# Mutating a minibinder against the ribonuclease P protein

A leucine near the target's C-terminus stood out in this site: it offered backbone hydrogen bonds to one of the binder's strands and a hydrophobic surface to one of its helices. The target was the protein component of ribonuclease P from the Bacteroidota/Chlorobiota group, and the binder was a 92-residue minibinder. The structures and changes in binding described here were all predicted, and none was measured.

Target sequence: MAALQEQALSGGGPRGTNRLPRAFRLRRQRLIRPLFDRSRTDVGTIAKGCVRLLYRIVPRCEVGVNVPVQVGFSAGRQARRAVVRNRIRRLLRETYRLHQHPLVALFRNRSDTLTLMILYRADPAAARECIRRDLPRALQRLTEQLKNTLLEG

Starting binder: GIKPALLMYLRHKELGRPVNIRFKLPDNARKAKDEDELFELQNKAAREVKPVMKELMEKLKEGMSEEEFYKELDKRATKIAEKYGFDVEILQ

In silico complex, binder last:
């Protein structure tokens, strides 16, 4: 109870509760590289329209910070210019921020972290509309699947 | 294309490490282009395997060996997954 109240209050206002601190960002290559290794059997995938999610569940001691989720963003290969790629990553990040809470709640009281990479896989010109449509649905699907597949030991 | 990889993830102190079950489409199922159908089938498989894993974890607490746990899990998860068109890999 107190922890949930503190989280709600610590955000300040409605937009404050959607923060994405640096500790929640997936930045270390040793955590990112396994997500793209097709030979691994501990990487899950969700695809929805223009968005692909790659995920792996990692003990928090191996992550090195005590957080429920670490998320990274990839603009994909079609955008060649840095300005365009940065815009796509910003769109992904902003949309994720608004829809992160069910995933965070699933991992808040566990001893592991969800490591998640969100990839955009379509025409850069369509990014705003496609991300706004597809990323919330992909996150909802991931949340539903994790509710069916996470087990308590 | 992207391999569908649904993971069931269990961490249990008696085992000392996670158990991962991966549901894979067989190669002859490449025509499963419908993301919605794949999502539904994976969830159905997971919902049926989850109580099997819970049952076997209780047996592990009651003295089932690790070897028997993995053998029985593989047998029962494979049977369920095949019903929905998946192969199973168990990470261990």
């Amino acid at each position: 109870m107190a922890a949930l109240q503190e989280q709600a209050l610590s955000g300040g206002g409605p937009r404050g509760t959607n923060r994405l601190p640096r500790a929640f960002r997936l930045r270390r290559q040793r955590l990112i590289r396994p997500l793209f290794d097709r030979s691994r059997t501990d990487v899950g995938t969700i695809a929805k329209g223009c968005v692909r999610l790659l995920y792996r569940i990692v003990p928090r001691c191996e992550v090195g910070v005590n957080v429920p989720v670490q998320v990274g963003f990839s603009a994909g290969r079609q955008a060649r210019r840095a300005v365009v790629r940065n815009r796509i990553r910003r769109l992904l990040r902003e949309t994720y921020r608004l829809h992160q809470h069910p995933l965070v709640a699933l991992f808040r009281n566990r001893s592991d972290t969800l490591t998640l990479m969100i990839l955009y896989r379509a025409d850069p010109a369509a990014a705003r509309e496609c991300i706004r449509r597809d990323l919330p649905r992909a996150l909802q699907r991931l949340t539903e699947q994790l509710k069916n597949t996470l087990l308590e030991g | 294309g992207i391999k569908p990889a649904l993971l069931m993830y269990l961490r249990h102190k008696e085992l000392g490490r996670p158990v991962n079950i991966r549901f894979k489409l067989p190669d002859n199922a490449r025509k499963a282009k419908d993301e919605d159908e794949l999502f539904e089938l994976q969830n159905k498989a997971a919902r049926e395997v989850k109580p099997v894993m819970k049952e076997l974890m209780e047996k592990l607490k009651e003295g089932m060996s690790e070897e028997e746990f993995y053998k029985e899990l593989d047998k029962r998860a494979t049977k369920i997954a095949e019903k929905y068109g998946f192969d199973v890999e168990i990470l261990q």

That leucine was target L151. In the starting design, the binder's first strand paired with target T45 at one end and with target T149 and L151 at the other. Its first helix ran past target K48, R141, E144 and N148, while its other strands touched the target loop around T41. Each trial mutated the best design so far, initially the starting binder.

## Trial 1

The predicted effect of R11H+A46R was that binding got neither stronger nor weaker. On the first strand, histidine gave up arginine's hydrogen bond to target S111. On the first helix, R46 reached beyond alanine's contact with target N148 to pack on T149 and hydrogen-bond to Q145. The pose shifted, and gains and losses may have cancelled. Neither mutation was kept.

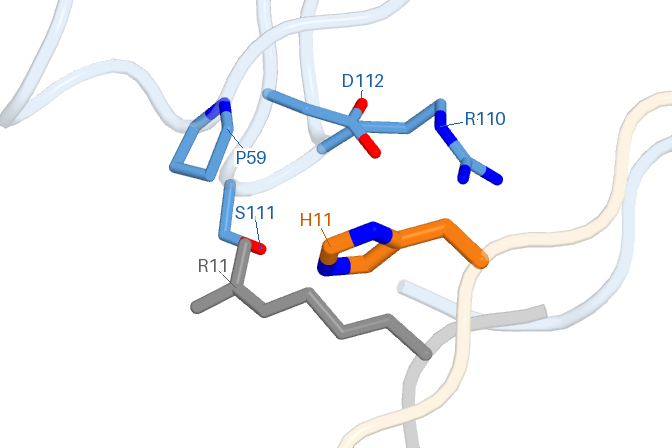
R11H near target P59, R110, S111 and D112, with the old side chain in gray, the new one in orange and target residues in blue. Here and below, any dashes link polar atoms that lie close in one sampled model; the description keeps to bonds found in a majority of the models.

## Trial 2

Predicted affinity after Y9V stood above that of the starting design. Tyrosine had packed on target I57 and L150 and hydrogen-bonded to D112. Valine kept the I57 contact and the backbone pairing with target T149 and L151, and binder R11 gained backbone pairing with L151. A compact, β-branched hydrophobic residue favors strand geometry, which may have helped the strands meet. Y9V was carried forward.

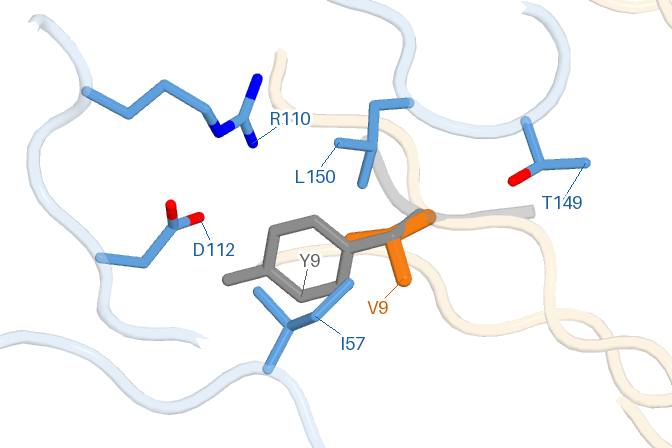
Y9V with target I57, R110, D112, T149 and L150.

## Trial 3

The A5Y+N20A variant, built from the best design so far, was modelled as the weaker binder. A5 had hydrogen-bonded through its backbone to target T45, whereas tyrosine made no lasting contact. On the second strand, alanine lost asparagine's packing on target D42. The binder's N-terminus also let go, suggesting that the bulky ring fitted poorly, though either mutation could have been responsible. Both were dropped.

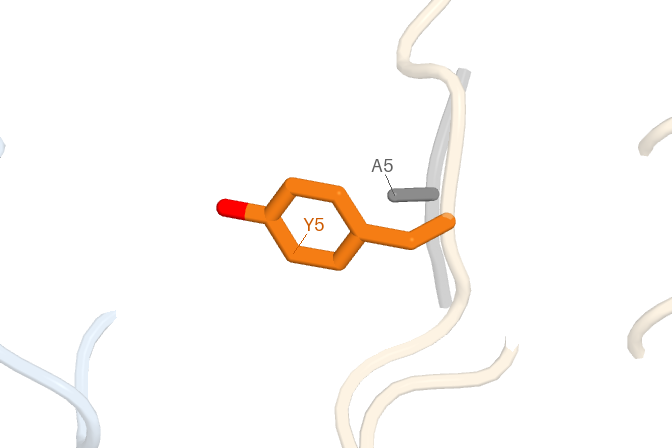
A5Y, with the old binder laid onto the new pose and no target residue close enough to draw.

## Trial 4

With R11K+A45I+A77I swapped in, the design was predicted to bind more strongly. Lysine reproduced arginine's contacts: a salt bridge to target D112, a hydrogen bond to S111 and backbone pairing with L151 and G153. Helix positions 45 and 77 had no steady target contact before or after. The interface therefore did not explain the gain, although the isoleucines might have improved the binder's own packing. All three were kept.

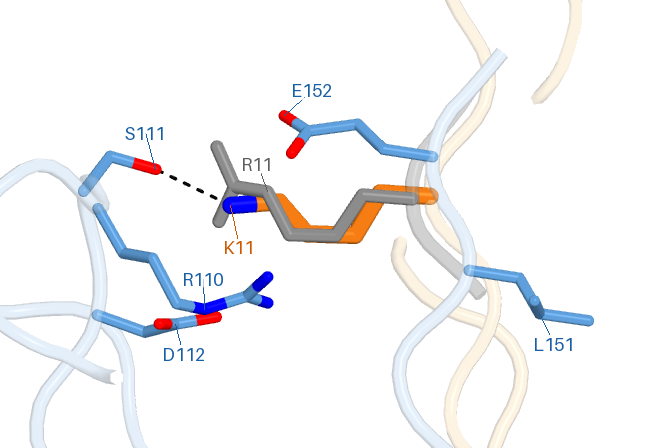
R11K with target R110, S111, D112, L151 and E152.

## Trial 5

V9T+H12G+R22K was expected to bind more weakly than the best design so far. Threonine preserved the backbone pairing but lost valine's packing on target I57 and L150, plausibly because its hydroxyl suited that hydrophobic patch poorly. Glycine lost most of histidine's contact with target G153. K22 kept arginine's contacts with target R40 and T41 and added a hydrogen bond to the V43 backbone. The set was discarded.

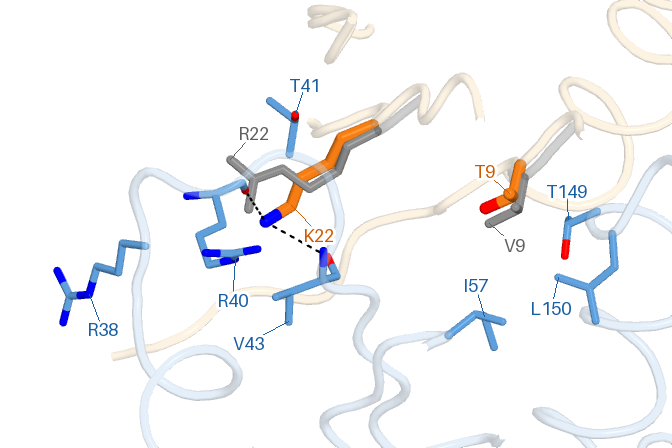
V9T and R22K with target R38, R40, T41, V43, I57, T149 and L150.

## Trial 6

The predicted effect of M8Y+L10F+F39S was much weaker binding, and the complex could not be modelled reliably. On the first strand, M8 had rested on target T149 and L10 on target L151. From the helix, F39 had covered target I46, R141, E144 and Q145. Serine could hardly replace that broad surface, and the new aromatic rings may have crowded the strand, but the effects could not be separated. None was kept.

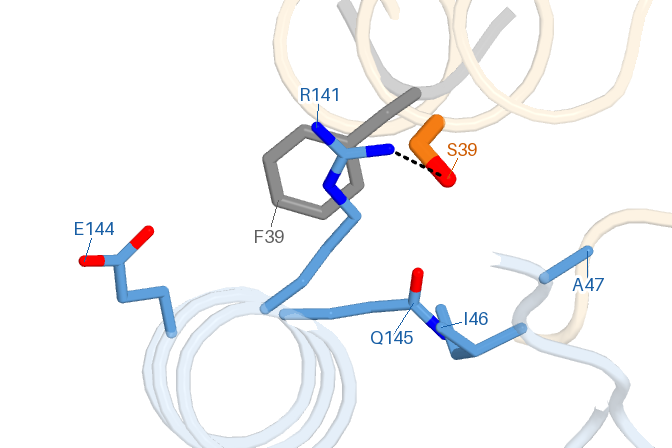
F39S with target I46, A47, R141, E144 and Q145.

## Trial 7

Computed affinity after K13R stood level with that of the best design so far. Both side chains, in the loop after the first strand, only grazed target G153. Exchanging one positive residue for another at the rim apparently mattered little, and lysine stayed.

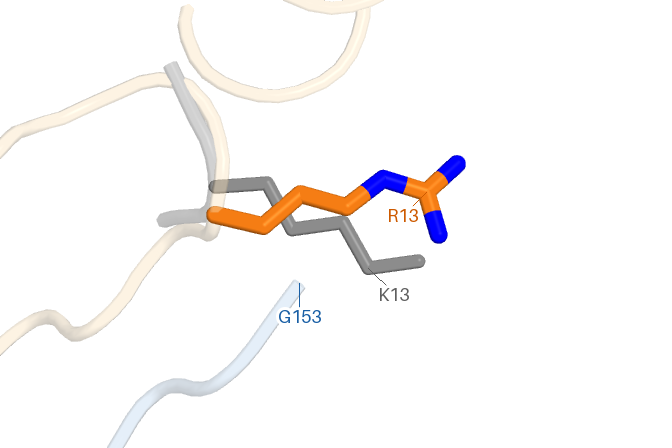
K13R beside target G153.

## Trial 8

The N20D+E35N+E89D variant came out as a far weaker predicted binder, with no trustworthy placement on the target. Binder N20 had packed on target D42, and E89, on the third strand, on target T41. Helix residue E35 had lain against target A47 and K48 and hydrogen-bonded to the G49 backbone. Adding a negative charge beside D42 and removing one beside K48 could both have hurt. The mutations were dropped.

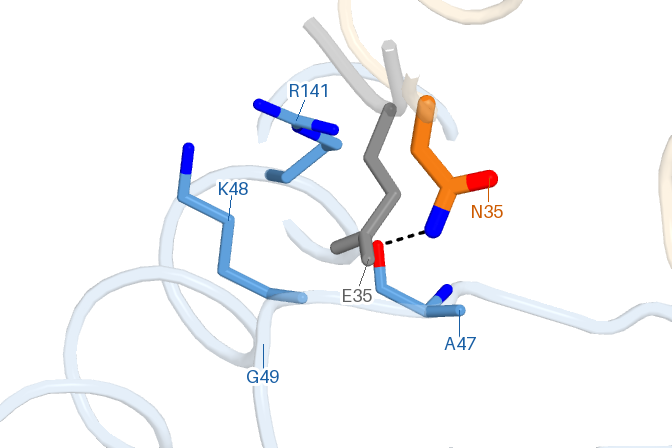
E35N with target A47, K48, G49 and R141.

## Trial 9

Swapping in K3E+R22D left a much weaker binder in the prediction. K3, in the N-terminal loop, had sat near the like charge of target R38, but glutamate formed no salt bridge there. Aspartate lost R22's hydrogen bond to the target R40 backbone and its packing on T41, probably because it was short and could not donate that bond. Pairing between binder A5 and target T45 also disappeared. Neither mutation was retained.

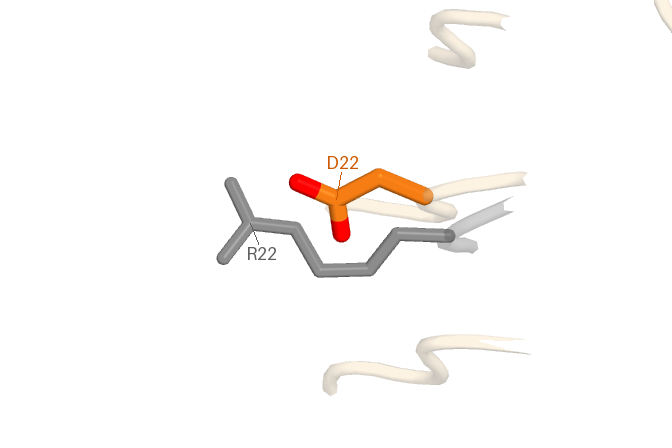
R22D, with the old binder laid onto the new pose and no target residue near enough to show.

## Trial 10

L10D+K11N+Q42Y was expected to bind far more weakly than the best design so far. Aspartate still touched target L151, but put a charge against a hydrophobic residue. N11 kept the hydrogen bond to target S111 while losing the D112 salt bridge and the backbone pairing. On the helix, tyrosine lost Q42's hydrogen bond to target Q145. Binder V9 also came unpaired, suggesting that the strand had peeled away. All three were discarded.

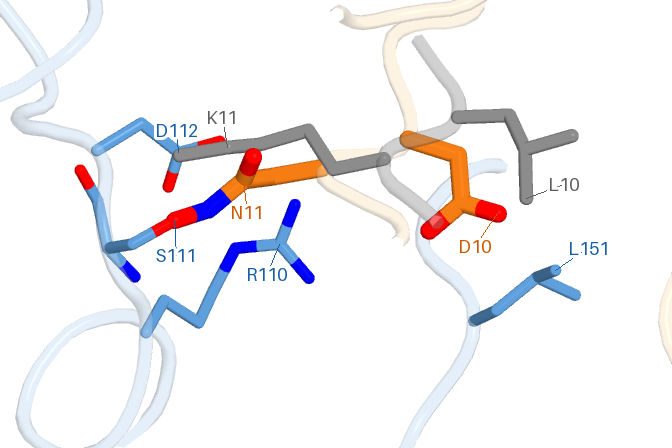
K11N and L10D with target R110, S111, D112 and L151, the old binder laid onto the new pose.

## Trial 11

The computed effect of G1E+L7Q+N43Q was weaker binding. Glutamate only brushed target R38 and R77, where glycine had made no steady contact. Q7 hydrogen-bonded to the target D42 backbone but lost leucine's packing on Y55 and its backbone bond to T149. Binder Q43 kept asparagine's hydrogen bond to target Q145. Losing hydrophobic contact at position 7 was one plausible cost, and the set was not kept.

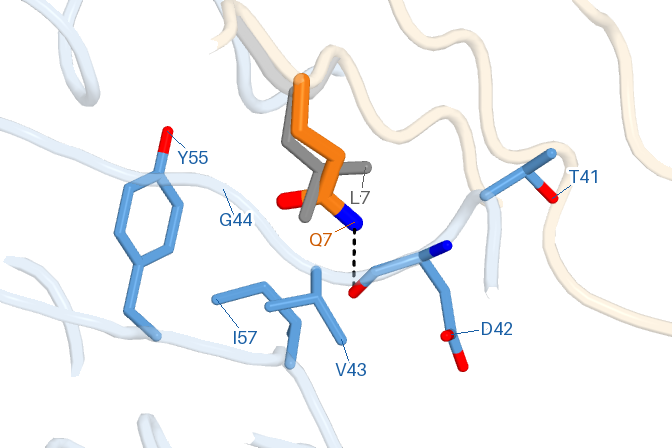
L7Q with target T41, D42, V43, G44, Y55 and I57.

## Trial 12

Predicted affinity after L10Q+E35D+Q42F stood far below that of the best design so far. Q10 still touched target L151 and added a hydrogen bond to its backbone. D35 held target A47 and G49 but lost K48. Phenylalanine could not make Q42's hydrogen bond to target Q145. This trial alone could not apportion the loss, and nothing was carried forward.

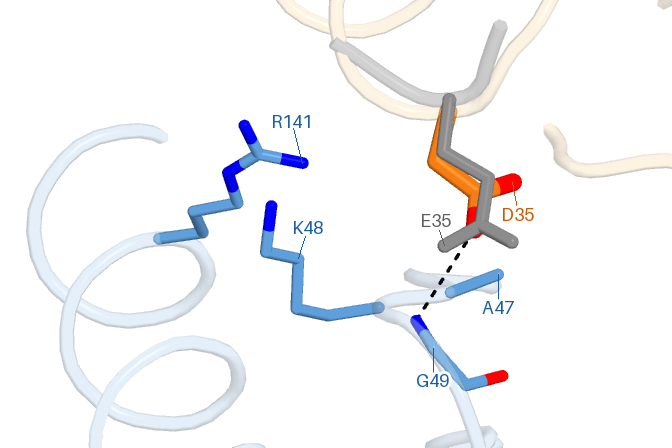
E35D with target A47, K48, G49 and R141.

## Trial 13

The I2V+M8Q variant was computed to be much the weaker binder. Neither residue at position 2 made steady contact, while glutamine lost most of methionine's packing on target T149. Binder A5, L6 and L7 lost contacts too, so a polar residue at position 8 may have unsettled the strand. Both mutations were dropped.

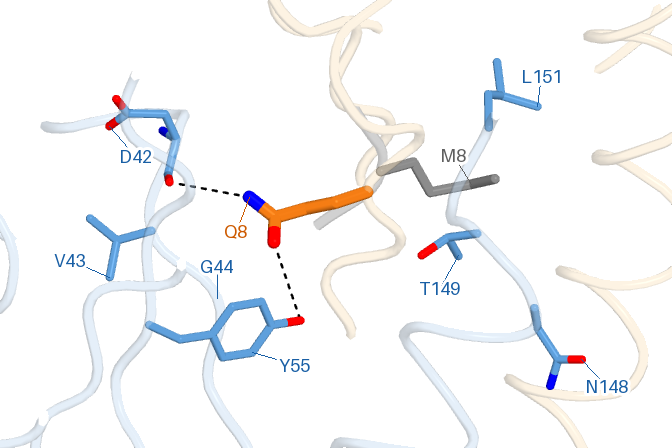
M8Q with target D42, V43, G44, Y55, N148, T149 and L151.

## Trial 14

With L7I+V9E+L91F swapped in, the binder was predicted to be weaker. Isoleucine made only glancing contacts where leucine had packed on target D42 and Y55. E9 kept the backbone pairing and gained a salt bridge to target R110, but left I57 and sat near the negative D112. F91, on the third strand, packed on target D42 as leucine had. The new salt bridge apparently could not offset the losses, and none was kept.

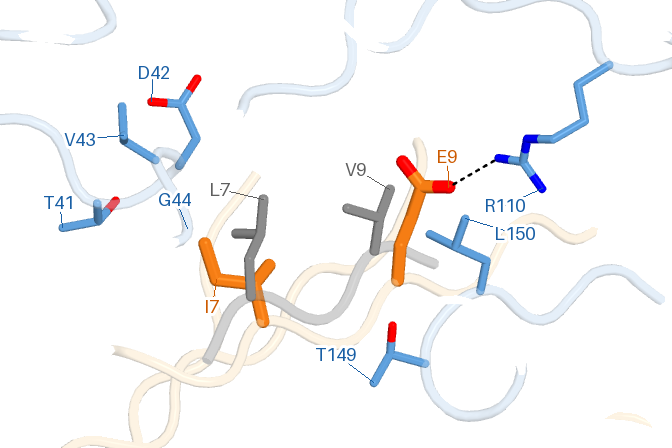
V9E and L7I with target T41, D42, V43, G44, R110, T149 and L150.

## Trial 15

E35D+D74Y was expected to bind more strongly than the best design so far. Aspartate retained glutamate's contacts with target A47, K48 and G49 and added a salt bridge to R121. Position 74, on the second helix, made no steady target contact with either side chain. The salt bridge was a plausible contributor, though E35D was never tested alone. Both were carried forward.

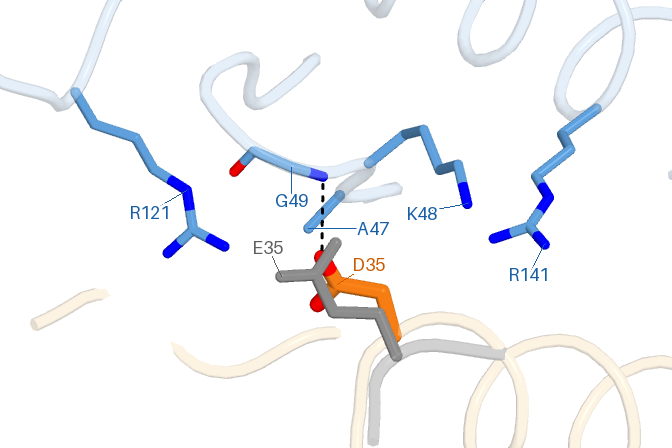
E35D with target A47, K48, G49, R121 and R141.

## Trial 16

The predicted effect of L10Q+G16V+A29P was that binding got much weaker. Glutamine packed on target L151, which leucine now only grazed. Loop positions 16 and 29 stayed clear of the target, but binder I2 and K3 lost their hold on target R52, L54 and T45. The mutated residues' own contacts did not explain the drop. The set was discarded.

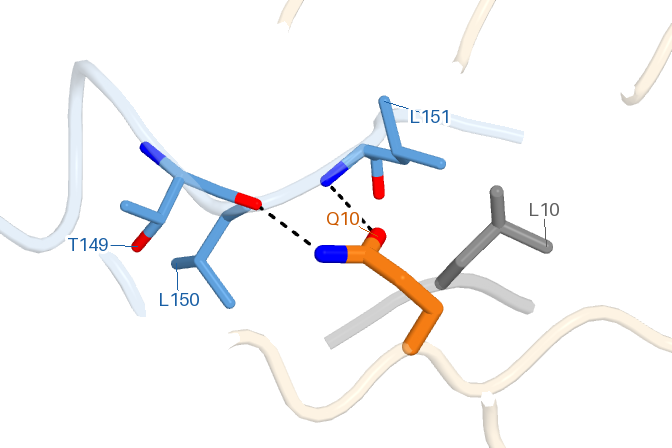
L10Q with target T149, L150 and L151.

## Trial 17

Modelled affinity after L10Q+P26Q+P51K stood far below that of the best design so far. Q10 packed on target L151 and hydrogen-bonded to its backbone. Neither the loop position 26 nor the helix position 51 made steady target contact, before or after. The pose shifted and the binder's N-terminal contacts were lost again, casting suspicion on the recurring L10Q. None was kept.

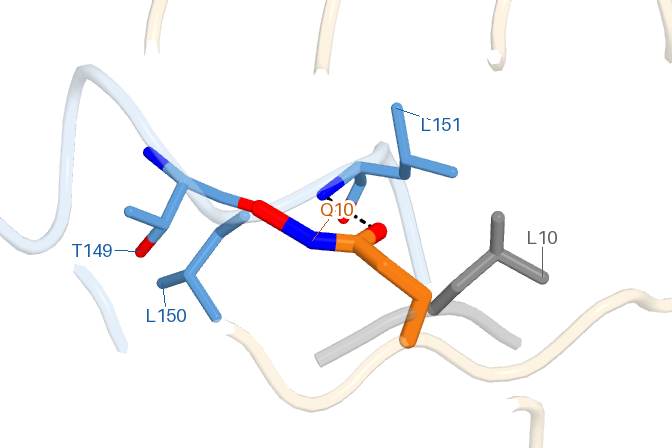
L10Q beside target T149, L150 and L151.

## Trial 18

The L10Q variant, with no other change, was predicted to be the far weaker binder. Glutamine again touched target L151 more than leucine had, yet binder I2 and K3 lost their contacts. L10Q alone was thus enough for a large drop, and could account for those in trials 12, 16 and 17. Leucine probably supported the binder's fold or the strand's position, consistent with the poor predictions for variants carrying aspartate or phenylalanine there. L10 stayed.

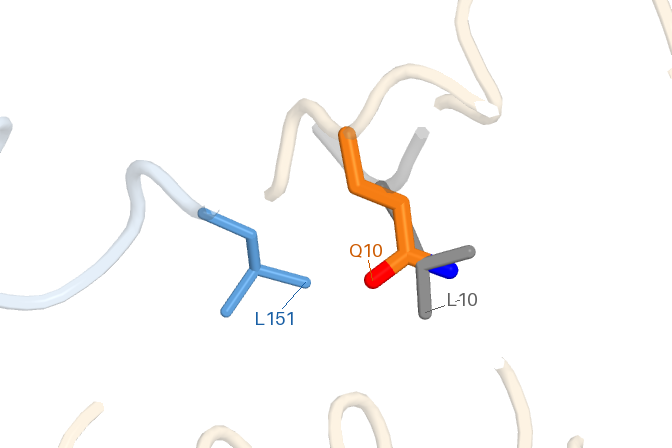
L10Q beside target L151.

## The final design

The best design overall came from trial 15 and carried Y9V+R11K+E35D+A45I+D74Y+A77I. It was predicted to bind far more strongly than the starting design, with a confidently modelled interface.

Final binder: GIKPALLMVLKHKELGRPVNIRFKLPDNARKAKDDDELFELQNKIAREVKPVMKELMEKLKEGMSEEEFYKELYKRITKIAEKYGFDVEILQ

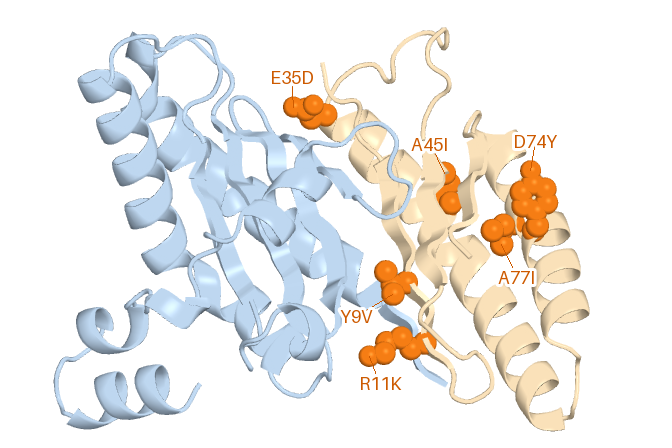
The whole final complex, with the target in pale blue, the binder in pale orange and side chains that differ from the start as orange spheres.

## What this target wants from a binder

The predictions favored a binder strand paired with the target at both ends, through A5 to target T45 and through V9 and K11 to target T149, L151 and G153. Single mutations gave the firmest evidence: compact, hydrophobic valine over tyrosine at position 9, and leucine over glutamine at position 10.

The other preferences were inferred from combined mutations and contacts. Along the strand, the models favored a small residue at 5, leucine at 7 against target Y55, methionine at 8 against target T149, and lysine at 11 near target D112 and E152. On the helix, they favored acidic residues at 35 and 36 facing target K48, R121 and R141, a broad hydrophobic side chain at 39, and a hydrogen-bonding one at 42 for target Q145. Position 22 suited a long donor reaching the target R40 backbone.

The predictions argued against polar replacements at binder positions 7 to 10 and against acidic residues at 20 or 22. An added hydrogen bond or salt bridge was not enough in itself, since several variants gained one and still lost predicted affinity as contacts elsewhere gave way.